Mutating an antibody against a diguanylate cyclase

An aspartate sits on a helix of our target, a diguanylate cyclase from a Xanthomonadaceae bacterium, with both acidic and hydrophobic residues nearby. Our binder, an antibody Fv, faces this mixed surface. All structures and binding effects here are computed rather than measured.

Target: MAHECAQPLSLAFFDIDHFKSVNDTHGHDAGDRVLQTMGGILRDSVGGRDISARLGGEEFVVLFADRPPAEVEALVQRIRRQFEQEVAAFKVTVSAGVAHRQPGETLHLHLRRTDVALYEAKRAGRDRLAVSSGAATETTG

Starting binder: VH: QVQLQQSGAELMKPGASVKISCKATGYISILNIMAWVKQRPGHGLEWIGEILLVTGDTNYNEKFKGKATFTADTSSNTAYMQLSSLTSEDSAVYYCARLIRPIRGLEYWGQGTTLTVSS VL: DIQMTQTTSSLSASLGDRVTISCRASQDIRDYLNWYQQKPDGTVKLLIYYADDLASGVPSRFSGSGSGTDYSLTISNLEQEDIATYFCQQNYAFPYTFGGGTKLEIK

In silico complex, binder last:
Amino acid sequence: MAHECAQPLSLAFFDIDHFKSVNDTHGHDAGDRVLQTMGGILRDSVGGRDISARLGGEEFVVLFADRPPAEVEALVQRIRRQFEQEVAAFKVTVSAGVAHRQPGETLHLHLRRTDVALYEAKRAGRDRLAVSSGAATETTG
Amino acid sequence: QVQLQQSGAELMKPGASVKISCKATGYISILNIMAWVKQRPGHGLEWIGEILLVTGDTNYNEKFKGKATFTADTSSNTAYMQLSSLTSEDSAVYYCARLIRPIRGLEYWGQGTTLTVSS
Amino acid sequence: DIQMTQTTSSLSASLGDRVTISCRASQDIRDYLNWYQQKPDGTVKLLIYYADDLASGVPSRFSGSGSGTDYSLTISNLEQEDIATYFCQQNYAFPYTFGGGTKLEIK
């Protein structure tokens, strides 16, 4: 439904960096609190027709509807900063990937570009946002 | 934790159609992507395509367009693949597999469904 | 379509050996390369994703390496349970494609 609309649509993936280490060092109760903190920040940060969800484990997704790309990118960075501050005792960070929908793009391809952006953030050293480039299209296979 | 249970083996005649099911249990996110893979003896593995269960959006290998059709029932977390106009080349083991994120590999695999097409 | 080539179709080795299986892509796939193990009973599992990341629950004797067009799976200290066929797969571009497989046998 929302993905077929002509309005601005953006996706963000979040992945908590080194989450296994948090569980190993501080126990599973600490890991659960870290996950709850992230979920709470996302719930408090989304509005209107935005949707946030947990993908599984330490991974989260947000669909941003009717927001300019620059606002989405700024919001994602604010979410990452707030997470790091609220879990500062555990010294854990979060990586994020963002993709803004291209004309005619299916949800499959949009999700894939978003996931590629996240993984490039992780390969670049984690603890950052990467935004999918408009020049690298998913159709070039 | 995630388990994929496929429907049982099928023996079919040429020209018929068959529908193979794949039910996911365990933790299921709204981004449940189910992939389908064909394996014929001596031919290795072929990716057929995938379906995003929540929307029904599909992505097919061009080689299988017109042969395979994916559907899903999100209420039961079950994906389906229909194979039409069966020939002996469709005789294979068919796997379903689940992704958590699109660029990760196929993390969870079903047990496989053997399809035999014989006259 | 991106062609994935495993030039070695079968391989024999002894328990405790170090074995390397090669995979080559027809173009740069930017480390979007996965390795799968298929046991003789047909059971398939993911070993390595993104060229060198170990999947959950996979023994550390498995490792991946490579970049660009050339990738490898290494099994150190080969064990009896490692009898299987190993497939590489690219997930850089649709359609995703698999190598032809390398069957590993233990003498």
């Amino acid at each position: 439904m929302a993905h077929e609309c002509a309005q601005p649509l953006s996706l963000a993936f979040f992945d908590i960096d080194h989450f296994k280490s948090v569980n190993d060092t501080h126990g599973h109760d600490a890991g659960d609190r870290v996950l709850q903190t992230m979920g709470g920040i996302l719930r408090d940060s989304v509005g209107g027709r935005d949707i946030s969800a947990r993908l599984g484990g330490e991974e989260f997704v947000v669909l941003f509807a009717d927001r300019p790309p620059a606002e989405v990118e700024a919001l994602v960075q604010r979410i990452r900063r707030q997470f790091e501050q609220e879990v500062a005792a555990f010294k854990v960070t979060v990586s994020a990937g963002v993709a803004h929908r291209q004309p005619g793009e299916t949800l499959h391809l949009h999700l894939r570009r978003t996931d590629v952006a996240l993984y490039e953030a992780k390969r670049a050293g984690r603890d950052r946002l990467a935004v999918s480039s408009g020049a690298a299209t998913e159709t070039t296979g | 934790q995630v388990q994929l249970q496929q429907s049982g083996a099928e023996l079919m005649k040429p020209g018929a159609s068959v529908k193979i099911s794949c039910k996911a249990t365990g933790y299921i996110s709204i981004l449940n992507i189910m992939a389908w893979v064909k394996q014929r003896p001596g031919h290795g593995l072929e990716w057929i395509g995938e379906i995003l269960l929540v929307t029904g959006d599909t992505n097919y290998n061009e080689k299988f367009k017109g042969k395979a059709t994916f559907t899903a029932d999100t209420s039961s977390n079950t994906a389906y693949m229909q194979l039409s106009s069966l020939t002996s080349e469709d005789s294979a083991v068919y796997y379903c597999a689940r992704l958590i994120r699109p660029i990760r590999g196929l993390e969870y695999w079903g047990q496989g469904t053997t399809l035999t097409v014989s006259s | 379509d991106i062609q994935m080539t495993q030039t070695t179709s079968s391989l024999s080795a002894s328990l405790g050996d170090r074995v390397t299986i090669s995979c080559r892509a027809s173009q740069d796939i930017r480390d979007y390369l996965n390795w799968y193990q298929q046991k003789p009973d047909g059971t398939v599992k993911l070993l390595i994703y993104y060229a060198d990341d170990l999947a959950s629950g996979v023994p550390s004797r498995f490792s991946g390496s490579g970049s660009g067009t050339d990738y490898s799976l290494t099994i150190s200290n080969l064990e009896q349970e490692d009898i299987a066929t190993y497939f590489c797969q690219q997930n850089y571009a649709f359609p995703y494609t698999f190598g032809g497989g390398t069957k590993l046998e233990i003498k």

Binder residues are marked heavy or light, and numbering runs sequentially along each chain, not by an antibody scheme.

We begin with heavy Leu52→Asn/Arg101→Tyr. The leucine rests against target Leu107 and Leu111, while the arginine, in CDR-H3, forms salt bridges with target Asp15, Glu59 and that helical aspartate, Asp115. Is this mutant a stronger or weaker binder than the start?

Prediction: far weaker. No reliable binding pose emerges. Losing either the hydrophobic contact or the positive charge could be responsible, and the start remains the running best.

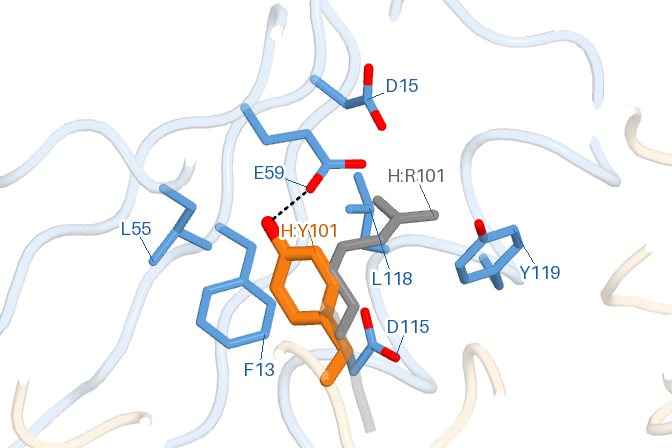
Heavy Arg101→Tyr near target Asp15, Glu59 and Asp115, with the old side chain gray, the new one orange and target residues blue. The close-ups each come from a single predicted structure, whose polar contacts are dashed; the description keeps to bonds found in a majority of the models.

Take heavy Arg101→Lys/Pro102→Phe, changing the same arginine and a proline that lies against target Leu111, Arg112 and Asp115. What happens to target engagement?

Prediction: probably weaker engagement. Lysine keeps the bridges to target Asp15 and Glu59 but loses the one to Asp115, phenylalanine trades target Leu111 for Val116, and the binder shifts. Lysine may not span the acids as arginine does, or the ring may be too bulky.

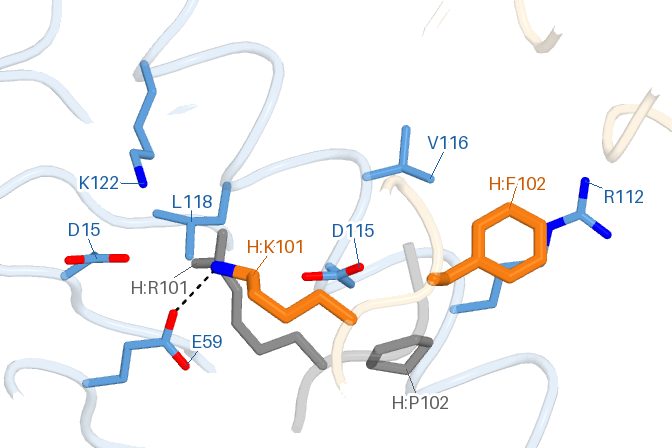
Heavy Arg101→Lys/Pro102→Phe with target Asp15, Glu59, Arg112 and Asp115.

In heavy Leu31→Val/Glu50→Gln, the original leucine contacts target Phe13, Leu55, Val61 and Leu111, and the glutamate meets target His108. Can you tell me whether this mutant binds more tightly or more loosely?

Prediction: neither; it binds about as well, and is not kept. Valine loses target Val61, which heavy Ile30 picks up as the pose shifts, perhaps compensating. Glutamine only grazes target His108.

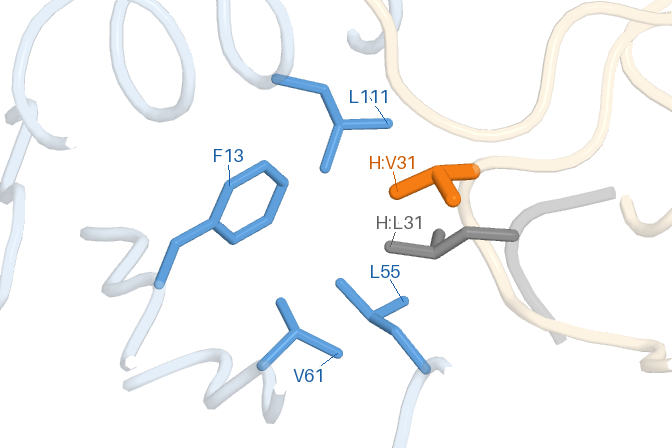
Heavy Leu31→Val with target Phe13, Leu55, Val61 and Leu111.

Light Tyr96, in CDR-L3, just brushes target Arg112. Would light Tyr96→Phe make the binder better?

Prediction: probably not; it looks unchanged, so tyrosine stays. Phenylalanine makes the same faint contact, suggesting that the hydroxyl contributes little in this setting.

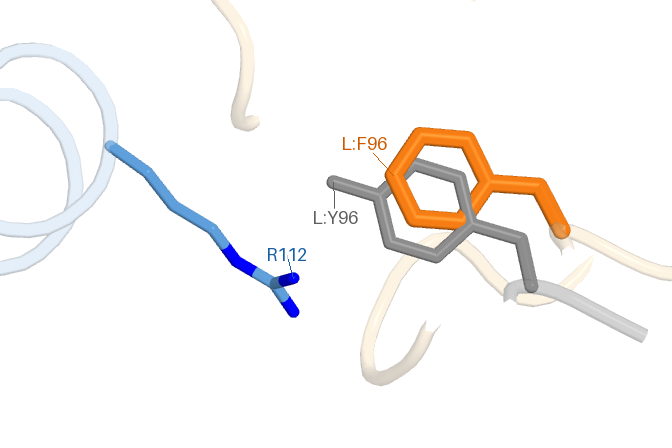
Light Tyr96→Phe beside target Arg112.

Heavy Ile103 lies against target Asp115, Val116 and Tyr119, and its backbone hydrogen-bonds to the aspartate. Is heavy Ile103→Thr a stronger or weaker binder than the running best?

Prediction: stronger, and it becomes the running best. Threonine keeps the backbone bond and adds a side-chain hydrogen bond to target Asp115, while touching Arg112 instead of Val116 and Tyr119. A hydroxyl seems to suit the neighboring carboxylate better than hydrocarbon does.

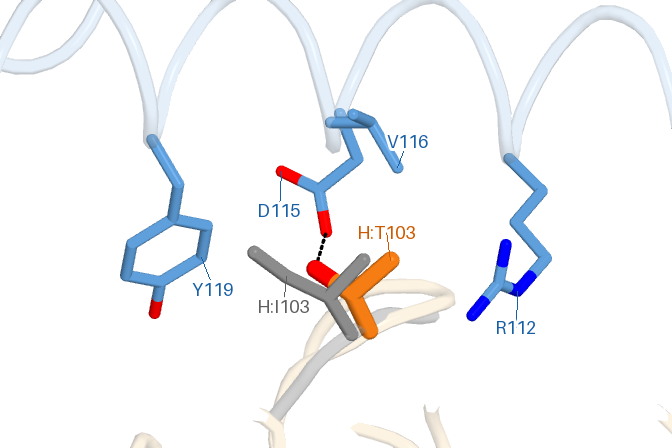
Heavy Ile103→Thr with target Arg112, Asp115, Val116 and Tyr119.

Consider heavy Ile100→His/light Ala55→Gln. The isoleucine hardly reaches target Glu59, and the alanine, in CDR-L2, has no consistent contact. What do you expect for engagement?

Prediction: probably stronger engagement, and both mutations are carried forward. Histidine settles against target Glu59 and hydrogen-bonds to it, and heavy Pro102 gains a backbone hydrogen bond to target Arg112. Glutamine finds no lasting partner, so histidine is the likelier contributor, though neither is tested alone.

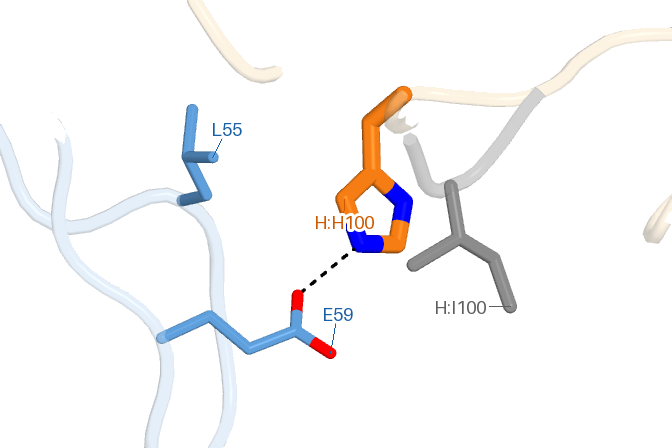
Heavy Ile100→His with target Leu55 and Glu59.

Heavy Glu50 now hydrogen-bonds to target His108, and heavy Arg101 still bridges the acidic cluster. Would you say heavy Glu50→Thr/Arg101→His binds more tightly or more loosely than the running best?

Prediction: far more loosely. Histidine offers hydrogen bonds to target Glu59 and Asp115 but no salt bridges. Threonine scarcely reaches target His108, and other CDR-H2 contacts with target Leu107 and His108 disappear. Both the lost charge and the loosened loop may matter.

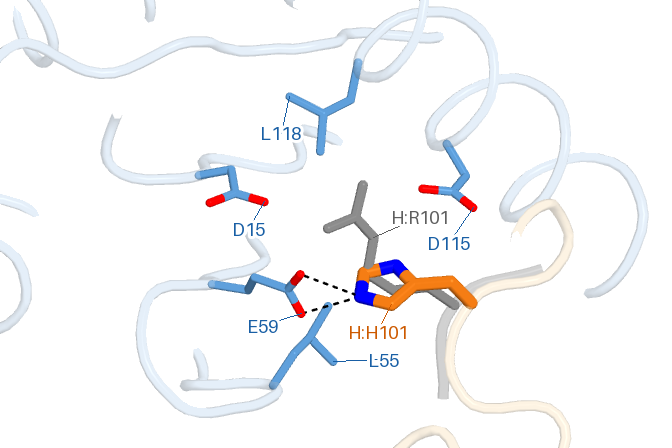
Heavy Arg101→His with target Asp15, Glu59 and Asp115.

Heavy Asn59, in CDR-H2, skims target His108 and Leu109. Would heavy Asn59→Ser improve the binder?

Prediction: probably not; it looks worse. The shorter serine retains only a glancing contact with target His108. So small a change in contacts does not explain the result.

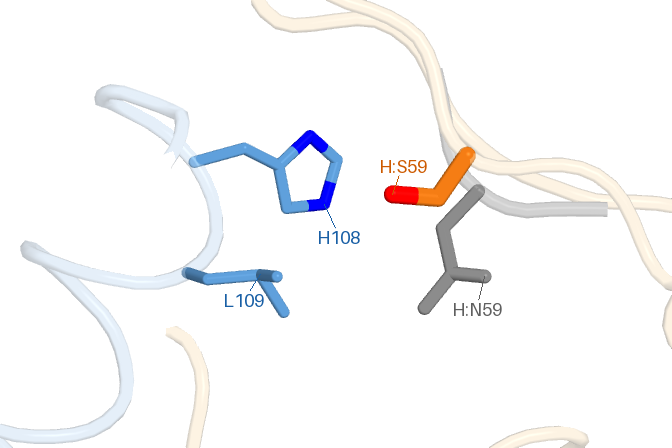
Heavy Asn59→Ser with target His108 and Leu109.

In the running best, light Tyr96 hydrogen-bonds to target Arg112. Is light Tyr96→Trp a stronger or weaker binder?

Prediction: weaker. Tryptophan leans on target Arg112 without that bond, while heavy Thr103 loses touch with the same arginine and heavy Tyr27 with target Leu55. The larger ring may fit this spot poorly.

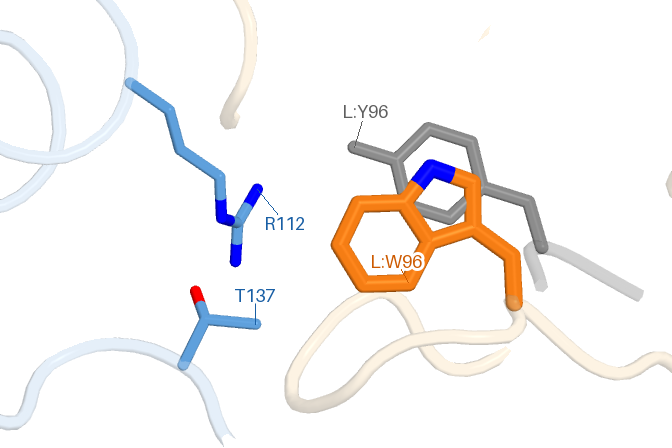
Light Tyr96→Trp with target Arg112 and Thr137.

Heavy Glu107→Asp/light Tyr96→Phe changes a CDR-H3 glutamate with no persistent target contact, along with the tyrosine bonded to target Arg112. What follows for engagement?

Prediction: probably stronger engagement, and both mutations join the running best. Phenylalanine rests on target Arg112, so the hydrogen bond appears dispensable, and heavy Arg101 gains contact with target Phe13. The aspartate has no steady partner on the target. Since phenylalanine alone looked neutral earlier, the gain may reflect an indirect effect of the aspartate, the changed background, or both.

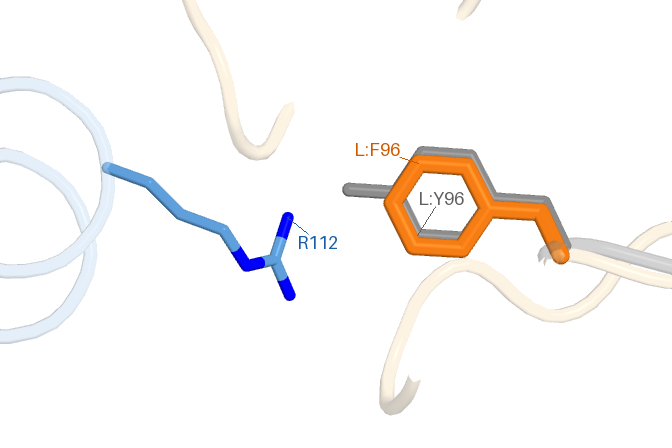
Light Tyr96→Phe beside target Arg112.

Heavy Ser29 grazes target Leu55, while heavy Arg104 forms salt bridges with target Asp15 and Glu59 but sits near the positive Lys122. Can you tell me whether heavy Ser29→Phe/Arg104→Tyr binds more tightly or more loosely?

Prediction: far more loosely. The binder cannot be placed with confidence, leaving no new contacts to read. Removing a charge from the acidic cluster is a plausible cause, but so is added bulk in CDR-H1.

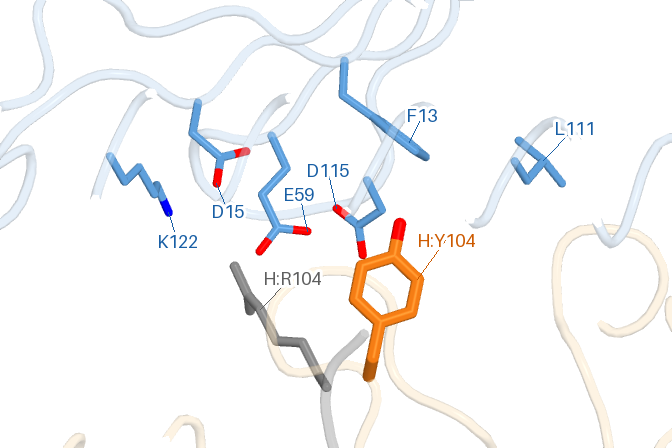
Heavy Arg104→Tyr, laid onto the earlier design's pose, with target Asp15, Glu59 and Lys122.

Heavy Thr103 bonds to target Asp115 through both backbone and side chain, and now touches Val116 too. Would heavy Thr103→Val make the binder better?

Prediction: probably not; it looks worse. Valine keeps the backbone bond and reaches target Tyr119, but the side-chain bond goes and heavy Pro102 loses contacts. Because valine has nearly threonine's shape, the comparison points to the hydroxyl.

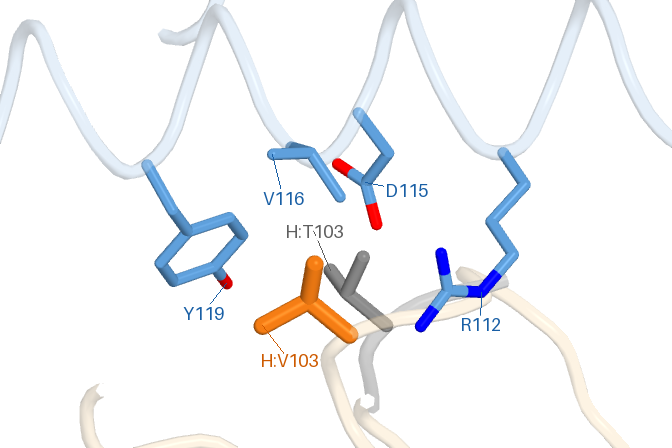
Heavy Thr103→Val with target Arg112, Asp115, Val116 and Tyr119.

Heavy Thr103→Asp replaces that same partner of target Asp115 and Val116. Is this mutant stronger or weaker than the running best?

Prediction: far weaker, with no dependable pose. The likely reason is repulsion, since a negative charge replaces a hydrogen-bond donor beside the target's carboxylate.

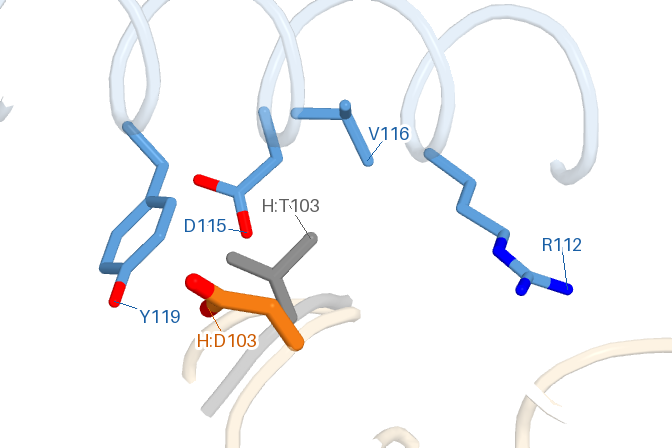
Heavy Thr103→Asp with target Arg112, Asp115, Val116 and Tyr119.

In heavy Ser29→Asp/Arg101→Tyr, the original serine brushes target Leu55, and the arginine touches target Phe13 while bridging Asp15, Glu59 and Asp115. How does engagement respond?

Prediction: probably far weaker engagement. Aspartate lies against target Leu55, and tyrosine still touches target Phe13 and Asp115, but the salt bridges vanish. Every mutant replacing heavy Arg101 fares worse, which implicates those bridges, although each carries a second mutation.

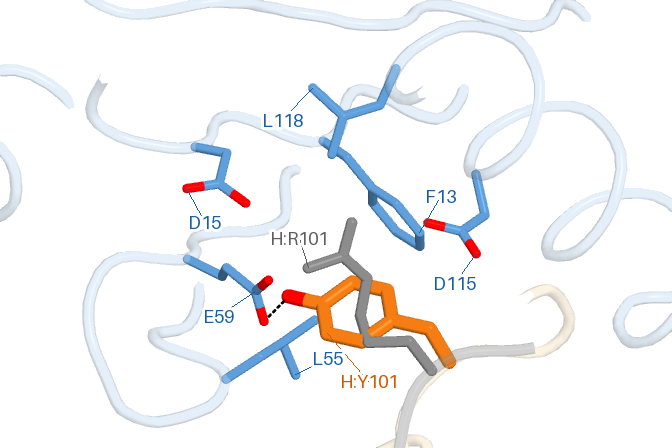
Heavy Arg101→Tyr with target Phe13, Asp15, Glu59 and Asp115.

Heavy Ser29→Asp/light Tyr32→Gln alters the serine near target Leu55 and a CDR-L1 tyrosine resting on target Tyr119. Would you say it binds more tightly or more loosely?

Prediction: more loosely. Aspartate again meets target Leu55, while glutamine leaves target Tyr119 and only skims Val116. Light Tyr92 also loses its backbone bond to target Arg112. Lost aromatic packing may be the cause, but the aspartate cannot be ruled out.

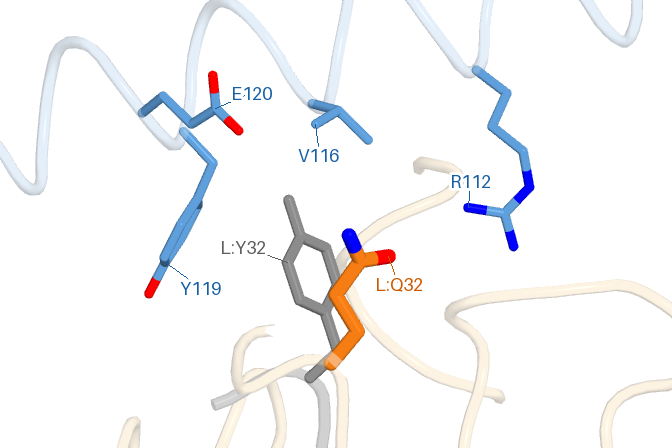
Light Tyr32→Gln with target Arg112, Val116, Tyr119 and Glu120.

The best design overall carries heavy Ile100→His/Ile103→Thr/Glu107→Asp and light Ala55→Gln/Tyr96→Phe. It is predicted to bind far better than the start, with a confidently modelled interface.

Final binder: VH: QVQLQQSGAELMKPGASVKISCKATGYISILNIMAWVKQRPGHGLEWIGEILLVTGDTNYNEKFKGKATFTADTSSNTAYMQLSSLTSEDSAVYYCARLHRPTRGLDYWGQGTTLTVSS VL: DIQMTQTTSSLSASLGDRVTISCRASQDIRDYLNWYQQKPDGTVKLLIYYADDLQSGVPSRFSGSGSGTDYSLTISNLEQEDIATYFCQQNYAFPFTFGGGTKLEIK

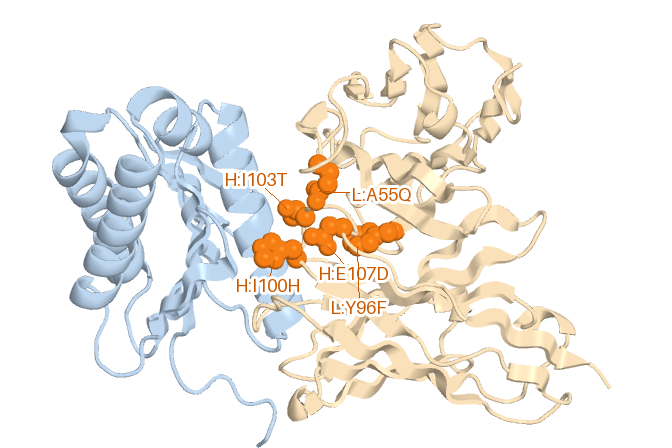
The final complex, with the target pale blue, the binder pale orange and side chains that differ from the start as orange spheres.

What, then, does this target want? The predictions favor a CDR-H3 that answers its acids: arginines at heavy 101 and 104 for the cluster of target Asp15, Glu59 and Asp115, a small neutral hydroxyl at heavy 103 for Asp115, and probably histidine at heavy 100 for Glu59.

Around that center, they favor hydrophobic side chains at heavy 31 and 52 against target Phe13, Leu55, Leu107 and Leu111, a compact proline at heavy 102, and polar CDR-H2 residues around target His108. Aromatic rings at light 32 and 50 meet target Tyr119, while light Phe94, Phe96 and the CDR-L3 backbone hold target Arg112. The predictions argue against replacing either CDR-H3 arginine, enlarging light 96 to tryptophan, shortening heavy Asn59 to serine, or placing an acid at heavy 103.